The binder covers a surface of the target where a helix lies beside a β-strand, with hydrophobic side chains between them and charged ones along the rim. The target is a polymerase beta nucleotidyltransferase domain-containing protein from Clostridium, possibly just one domain of it, and the binder is an antibody Fv. Structures and changes in binding are all computed, and none has been checked by experiment.

Target sequence: MNLEQKIVDDILDICHKHKSINKVILFGSRARGDNLLKSDIDLAVYCENSRSEFIEDIEMNTSTYLINIY

Starting heavy and light chains: VH: QVQLVQSGAEVRKPGASVTVSCKTSGYTFTDYSIVWVRQAPGQGLEWMGVIRPNNGDSYFAQKFKGRVTLTRDTSTSTVFMELSSLRSDDTAIYYCARYREPGENVIYVNPESFWGQGTLVTVSS VL: DIVMTQSPLSLPVTPGEAASISCRSSQSLLDSFGISYLDWYLQKPGQSPQLLIYLARFQATGVPHRFSGSGSGTEFTLKISRVEAEDVGVYYCMQDYGGLTFGQGTKVEIK

The two are predicted to dock like this:
């Protein structure tokens, strides 16, 4: 399992804990030119209710990853 | 709250056709696909096809192409499965089930499983 | 079609014993994000099938923690840590990576 797959694995673990989340769309960012760039993971999150607890959980438990939540 | 209620048992002779209905309630009909699965007596589960109620697009297992038609009526939130040219080995319980919409990079989490009660179709001479 | 092969097909167990069911696919169920599209269902006697495990490893809502799934790509395992009488029935793996296909089923019974 490469690093990106581990990050996705961790994201899904967090999604699973938050029952109000029922669907996510995963997409990444492209590497850019002249420097080593870290991969971004972009999430579009669909939920029935507030997702503030989910956002906090992602930020606390994946702070070493570049994750953008939309 | 979410329910899938199927039509009653059917008996047919070989060569006939049968239609089973699946009426949905408790959710927005066009938000999910409906799959059809059958189970012959004492046998395992066998996927037949899927319909997207939003536009009526249907996809079928290769075994059933040409014999299965899936349709829907959005005004009644109902899906219909028709199986034609029946044979005795089509005797089975037929299930409808709510299923996720297909999508590239779309991940469903915390899914809920909702199946109809099943419809026995018996094909005998 | 992707062929799903389960073993064993019959699994008699003693209550309180652990049980393990294997599922193999004819091709990888793994996408580019490392997600394997493999579900486990239980069909209890006289009932419609019900989802136990999704995406190879996550318990569906309401499923007891004694059920766990593992594996990736082509080989998958369902484990029941301590079998209870209510766990009897037929267990199916199912892929939805390309089409939908079920394994043959594993009948779990109390001996």
């Amino acid at each position: 399992m490469n690093l990106e797959q581990k990050i996705v694995d961790d994201i899904l673990d967090i999604c699973h804990k938050h029952k109000s989340i029922n669907k996510v769309i995963l997409f990444g960012s492209r590497a850019r030119g002249d420097n080593l760039l870290k991969s971004d993971i972009d999430l579009a999150v669909y939920c029935e209710n507030s997702r503030s607890e989910f956002i906090e959980d992602i930020e606390m438990n994946t702070s070493t990853y570049l994750i953008n939540i939309y | 709250q979410v329910q899938l209620v199927q039509s009653g048992a059917e008996v047919r002779k070989p060569g006939a056709s049968v239609t089973v209905s699946c009426k949905t309630s408790g959710y927005t009909f066009t938000d999910y696909s409906i799959v059809w699965v059958r189970q012959a007596p004492g046998q395992g589960l066998e996927w037949m096809g899927v319909i997207r109620p939003n536009n009526g697009d249907s996809y079928f297992a290769q075994k059933f192409k040409g014999r299965v038609t899936l349709t829907r009526d959005t005004s009644t939130s109902t899906v219909f499965m028709e199986l034609s040219s029946l044979r005795s080995d089509d005797t089975a319980i037929y299930y409808c089930a709510r299923y996720r919409e297909p999508g590239e990079n779309v991940i469903y989490v915390n899914p809920e499983s909702f199946w109809g009660q099943g419809t026995l179709v018996t094909v005998s001479s | 079609d992707i062929v799903m092969t389960q073993s064993p097909l019959s699994l008699p167990v003693t209550p309180g014993e652990a049980a393990s069911i294997s599922c193999r696919s004819s091709q990888s169920l793994l996408d580019s994000f490392g997600i394997s599209y493999l579900d486990w269902y239980l069909q209890k006697p006289g009932q419609s099938p019900q989802l136990l495990i999704y995406l190879a490893r996550f318990q569906a809502t309401g499923v007891p923690h004694r059920f766990s799934g593992s594996g990736s790509g082509t080989e998958f395992t369902l484990k029941i840590s301590r079998v209870e009488a209510e766990d009897v029935g037929v267990y199916y793996c199912m892929q939805d990576y390309g089409g939908l296909t079920f394994g043959q089923g594993t009948k779990v019974e109390i001996k």

Numbering is sequential along each chain, not an antibody scheme. Initially, heavy CDR-H3 pairs its backbone with the target strand at N22, V24 and L26, while light CDR-L1 and CDR-L2 cover the target helix from V8 to H16. Each candidate is compared with the parent sequence, the best design up to that point.

## Candidate 1

With heavy N110S and light F33Y, predicted affinity falls sharply. In the parent, heavy N110 hydrogen-bonds to target H16 and the backbone of C15, H18 and I21, while light F33 rests against target V8 and L26. Serine may be too short for that network, and tyrosine brings a hydroxyl to a hydrophobic patch. The complex cannot be modelled with confidence, so both explanations are tentative.

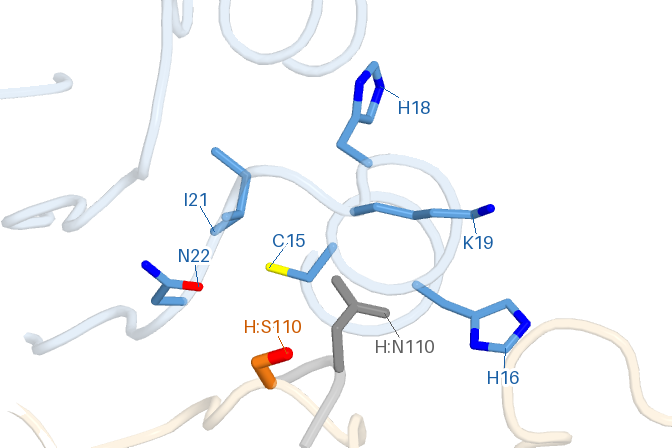
Heavy N110S near target C15, H16, H18, K19, I21 and N22, with the old side chain gray, the new one orange and target residues blue. Only one of the repeated predictions is pictured each time, with dashes for its possible hydrogen bonds; the text counts only contacts that most of the models share.

## Candidate 2

Predicted affinity rises with heavy R100T and Y108F, both in CDR-H3. Heavy Y108 lies against target K23, whereas F108, in a rearranged complex, nestles among target L12, C15, I21 and V24 and forms a backbone hydrogen bond with V24. Losing the hydroxyl plausibly makes the ring easier to bury there.

Heavy R100 has no lasting contact and T100 only grazes target K23, but this replacement could still affect the loop's shape. Heavy V106 loosens from target K23 and I25, and light F33 reaches target M1. Both replacements enter the parent sequence.

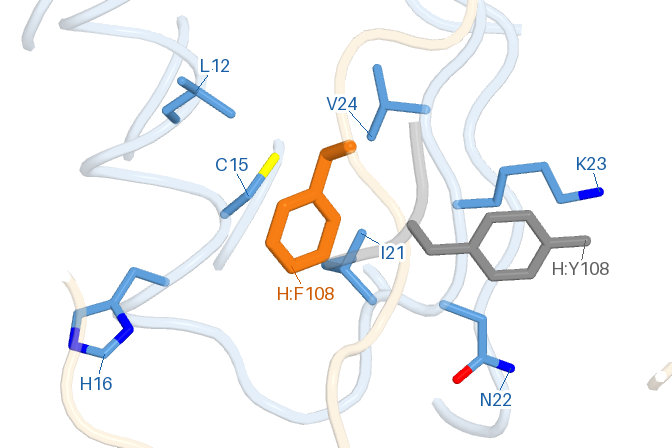
Heavy Y108F with target L12, C15, H16, I21, N22, K23 and V24.

## Candidate 3

Heavy V106A and N110T bring a steep fall in predicted affinity. Heavy position 106 only brushes the target strand before and after. Heavy T110 keeps the backbone pairing with target N22 and bonds to the I21 backbone, but lacks asparagine's additional hydrogen bond and close fit with N22. The shorter, branched side chain may suit this turn poorly.

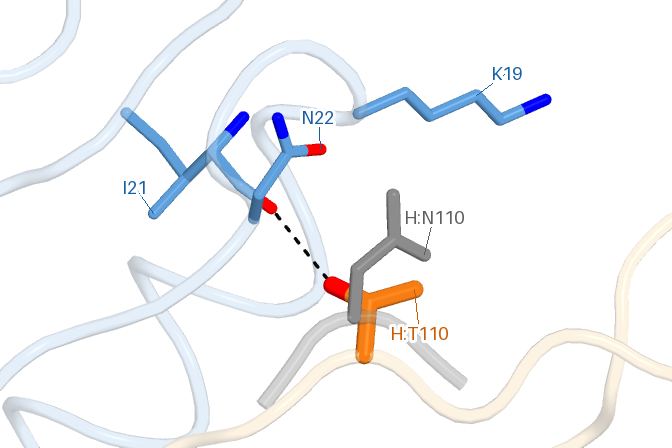
Heavy N110T beside target K19, I21 and N22.

## Candidate 4

Heavy N54S and light L100F leave predicted affinity essentially unchanged. Neither position, in CDR-H2 and CDR-L3 respectively, engages the target persistently with either side chain, which probably explains the tolerance. The parent is retained.

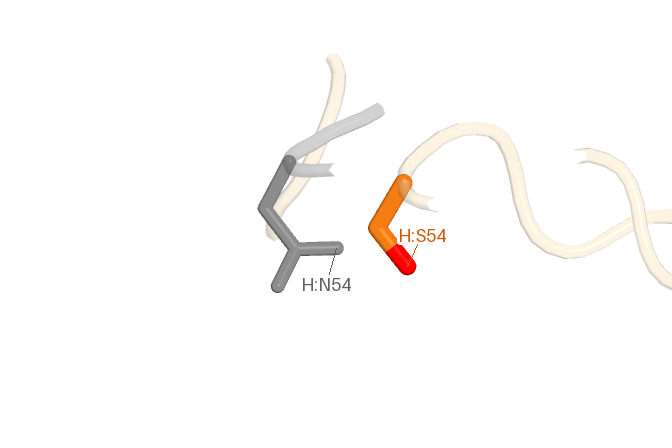
Heavy N54S, with no target residue near enough to draw.

## Candidate 5

When heavy N110T is paired with light S32Q, predicted affinity falls a long way. Light position 32 touches target M1 either way. Heavy T110 again trades part of its hold on target N22 for a bond to the I21 backbone, and heavy I107 loses target L12. Large losses with different partners cast suspicion on N110T, although it is not tested alone.

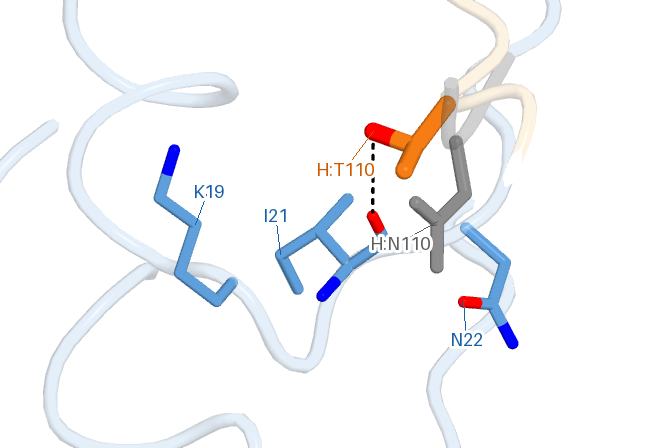
Heavy N110T with target K19, I21 and N22.

## Candidate 6

Heavy V109T with light R57Y produces a large fall in predicted affinity. In the parent, heavy V109 only skims target N22 and K23, while light R57 forms a salt bridge with target D13. Tyrosine cannot supply that positive charge, a possible cause, but no reliable arrangement of the complex emerges to show it.

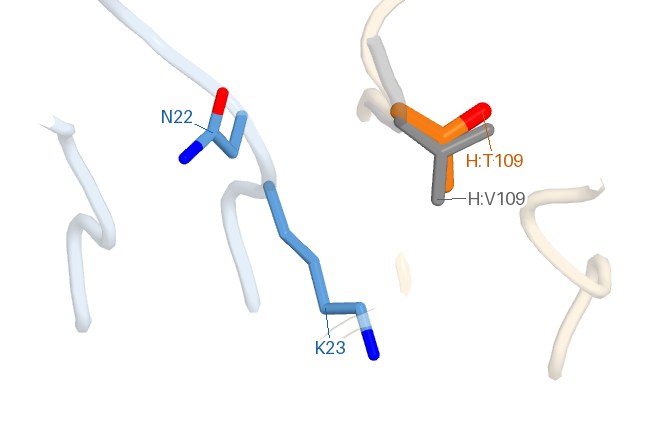
Heavy V109T next to target N22 and K23.

## Candidate 7

Predicted affinity falls with heavy F108G and light T61D. Glycine gives up the ring's contacts with target L12, C15, I21 and V24, along with the backbone bond to V24, and merely grazes N22. Heavy N110 returns to the target backbone at C15 and H18, apparently without making up the difference. Light position 61 stays at the fringe of target K19, so the lost hydrophobic burial is the likelier cause.

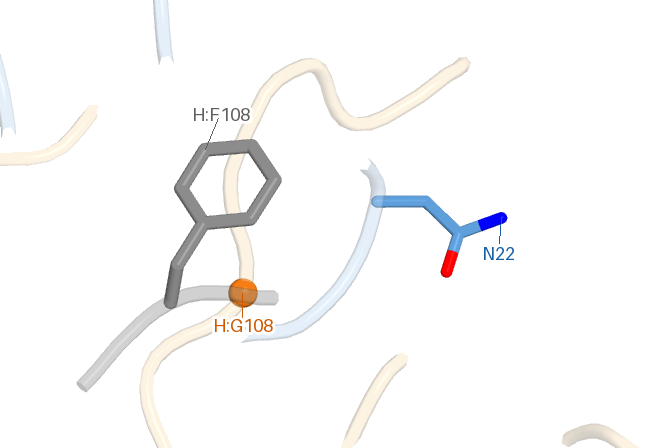
Heavy F108G near target N22, with the old binder superimposed on the new pose.

## Candidate 8

The combination of heavy N105R and I107T makes predicted affinity fall heavily. In the parent, heavy N105 pairs with the backbone of target L26 and touches A31, while heavy I107 sits among target I11, L12 and L26. Threonine would put a hydroxyl in that greasy site, and arginine adds bulk and charge nearby. The modelled binding mode is too uncertain to reveal new contacts.

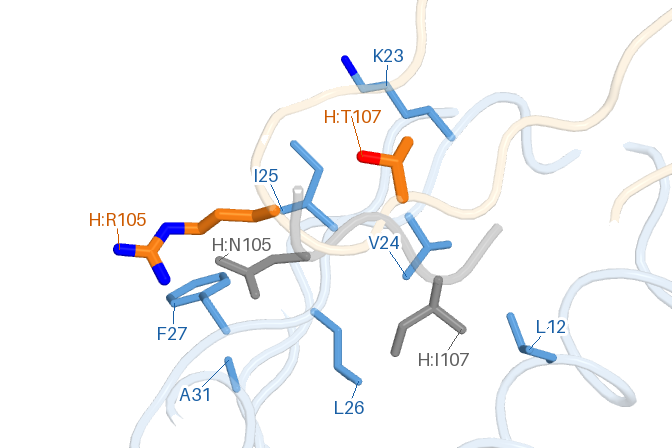
Heavy I107T and N105R with target L12, K23, V24, I25, L26, F27 and A31.

## Candidate 9

For heavy I107P and light G34N, predicted affinity falls markedly. Heavy I107 pairs with the backbone of target V24, and proline lacks the amide hydrogen that such pairing typically uses. Light G34 hardly meets target Q5, though replacing a glycine could strain CDR-L1. Both ideas remain conjecture, since the Fv finds no dependable placement.

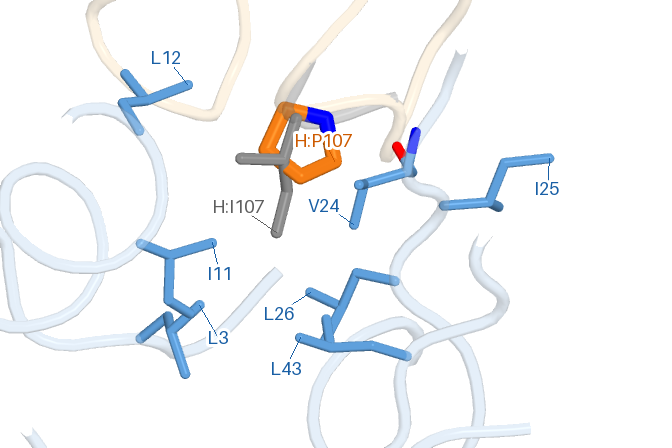
Heavy I107P among target L3, I11, L12, V24, I25, L26 and L43.

## Candidate 10

A large fall in predicted affinity follows light F33H and F58H. Light F33 spans target M1, L3, V8 and L26 and makes a backbone hydrogen bond to Q5, but H33 keeps only M1. Light F58 covers target L12 and H16, whereas its replacement just brushes target H16. Heavy I107 also loses target L12 and L26. Histidine's smaller, more polar ring seems a poor cover for this hydrophobic face.

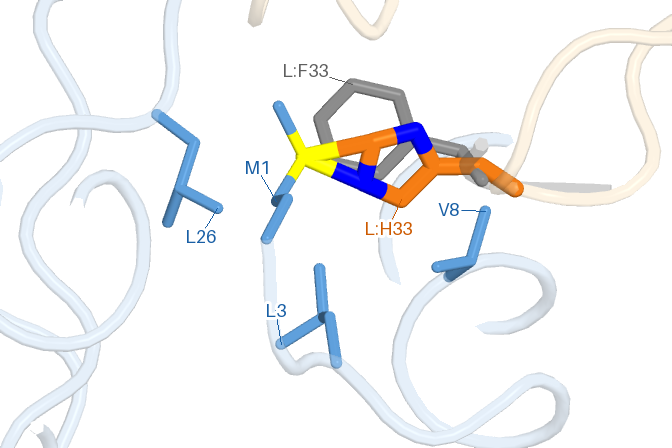
Light F33H with target M1, L3, V8 and L26.

## Candidate 11

With light I35Q and Y37L, both in CDR-L1, predicted affinity rises. Light I35 lies against target V8 and L12; Q35 keeps L12 and adds a hydrogen bond to target D9. Glutamine plausibly suits this boundary, with its methylenes on the hydrophobic patch and its amide at the acidic rim.

Light position 37 has no regular target contact before or after, so any contribution is probably indirect. Elsewhere, light L55 gains target L12, heavy V106 regains target K23, and heavy Y32 bonds to target E48. Both replacements are carried forward in the new parent.

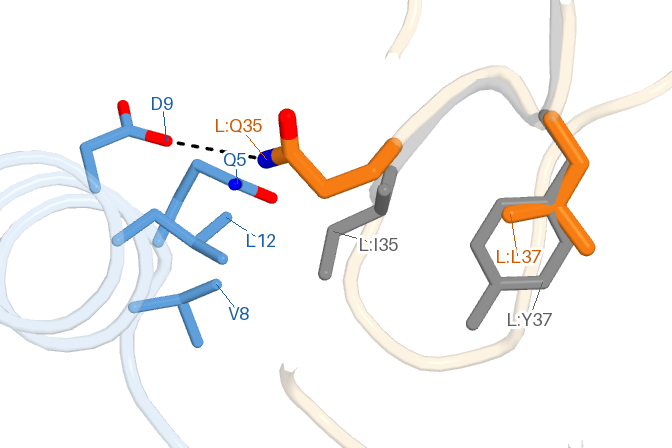
Light I35Q and Y37L with target Q5, V8, D9 and L12.

## Candidate 12

Heavy Y32H and light F33I cause predicted affinity to fall. Heavy Y32, in CDR-H1, hydrogen-bonds to target N22 and E48, and the shorter histidine holds neither. Light I33 retains only target M1, and light Q35 loses its bond to target D9. Either replacement could account for the decline.

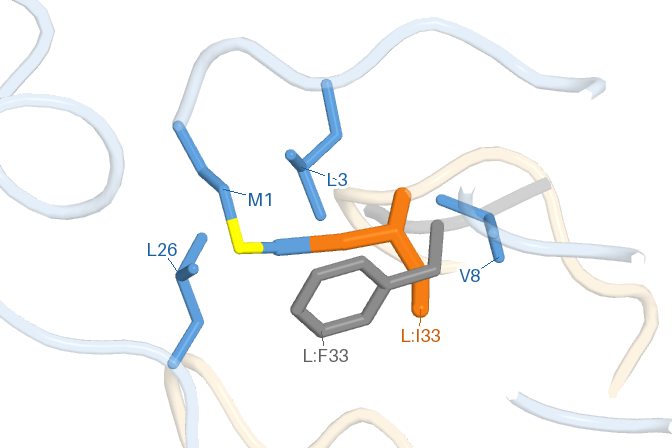
Light F33I with target M1, L3, V8 and L26.

## Candidate 13

Predicted affinity falls with light F33V and F58M. Light M58 preserves the contacts with target L12 and H16, but light V33 reaches only target M1, and heavy Y32 loses its hydrogen bonds. This points toward light position 33, where hydrophobicity without phenylalanine's reach appears insufficient.

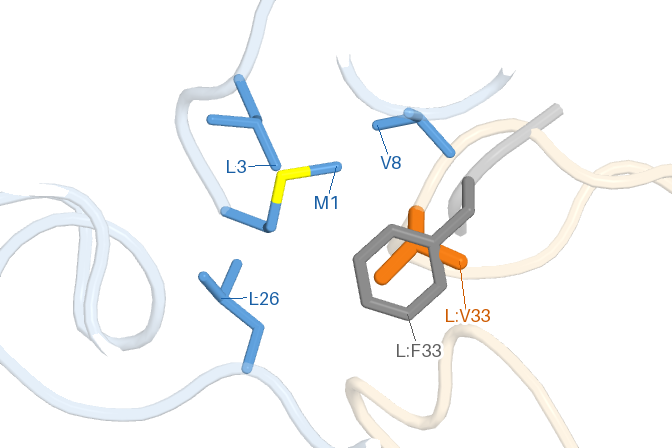
Light F33V with target M1, L3, V8 and L26.

## Candidate 14

Light F33L together with F58R gives a fall in predicted affinity. Light L33 keeps target M1, L3 and V8 but misses L26 and the bond to Q5. Light R58 stays on target L12 and forms a salt bridge with D13, while both it and light Y54 lose their packing against target H16. The new charge pair does not seem to repay these losses.

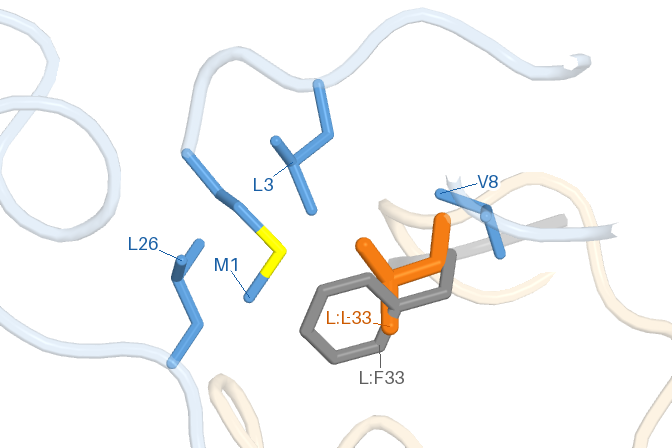
Light F33L with target M1, L3, V8 and L26.

## Candidate 15

With heavy I107M and light F33T, the fall in predicted affinity is large. Heavy M107 keeps the backbone bond to target V24 and extends to L3 and V8, but leaves L12. Light T33 holds only target M1, and the hydrogen bonds from heavy Y32 and light Q35 disappear. Flexible methionine apparently cannot make up for the missing ring and may itself fit less well.

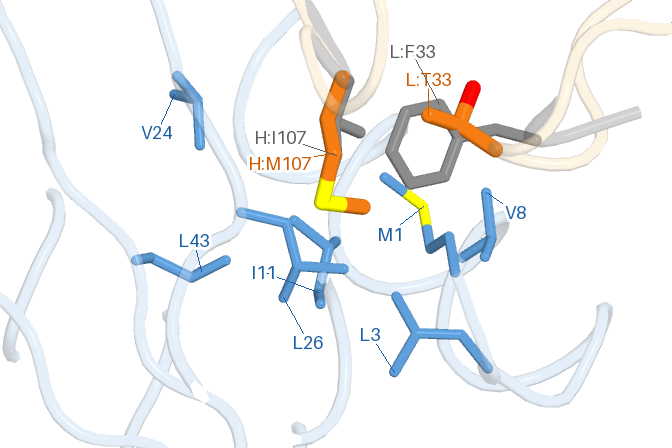
Heavy I107M and light F33T with target M1, L3, V8, I11, V24, L26 and L43.

## Candidate 16

Heavy I107W and light Q59E make predicted affinity fall sharply. Heavy W107 keeps isoleucine's contacts and adds target L3, V8, I41 and L43, while light position 59 remains peripheral, near target H16. Heavy Y32 loses its bonds to target N22 and E48, and light L55 leaves target L12. The contacts do not readily explain so large a loss, though the bulky indole may displace its surroundings.

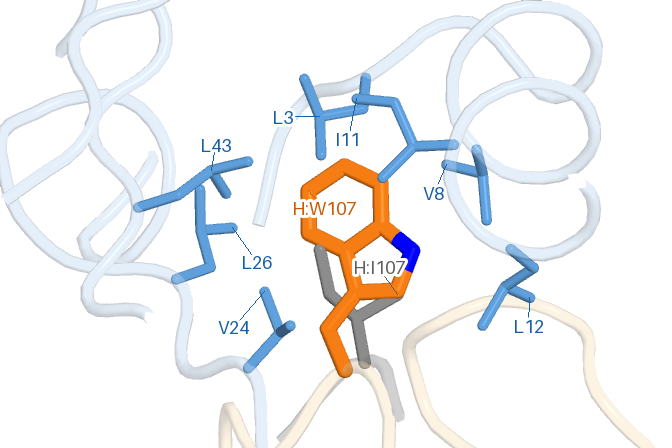
Heavy I107W among target L3, V8, I11, L12, V24, L26 and L43.

## The resulting design

The best design is candidate 11, carrying heavy R100T and Y108F with light I35Q and Y37L. Its predicted affinity is far above that of the starting sequence, and its interface is modelled with moderate confidence.

Final heavy and light chains: VH: QVQLVQSGAEVRKPGASVTVSCKTSGYTFTDYSIVWVRQAPGQGLEWMGVIRPNNGDSYFAQKFKGRVTLTRDTSTSTVFMELSSLRSDDTAIYYCARYTEPGENVIFVNPESFWGQGTLVTVSS VL: DIVMTQSPLSLPVTPGEAASISCRSSQSLLDSFGQSLLDWYLQKPGQSPQLLIYLARFQATGVPHRFSGSGSGTEFTLKISRVEAEDVGVYYCMQDYGGLTFGQGTKVEIK

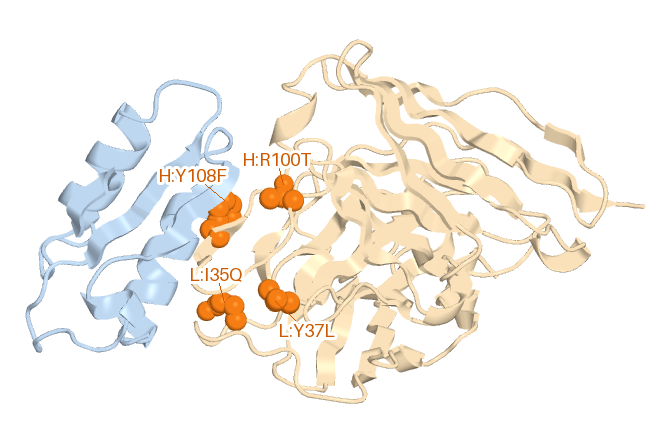
The whole final complex, with the target pale blue, the binder pale orange and side chains that differ from the start shown as orange spheres.

## What the target wants

The predictions favor a CDR-H3 that pairs its backbone with target N22, V24 and L26 and sets hydrophobic side chains between strand and helix. Heavy I107 fits against target I11, L12, V24 and L26, and heavy F108 against L12, C15, I21 and V24. From the light chain, F33 covers target M1, L3, V8 and L26, while L55 and F58 cover L12.

Around the rim, the favored residues are polar ones with enough reach: heavy N110 at target K19 to N22, heavy Y32 at target N22 and E48, light Q35 and R57 at target D9, and light Y54 at target H16.

Because replacements come in pairs, individual preferences remain inferences. The predictions argue against serine or threonine at heavy 110, glycine at heavy 108, and giving up light R57. They also disfavor every alternative tried at light F33 and heavy I107, including larger ones, so a close fit appears to matter more than simply touching more of the target.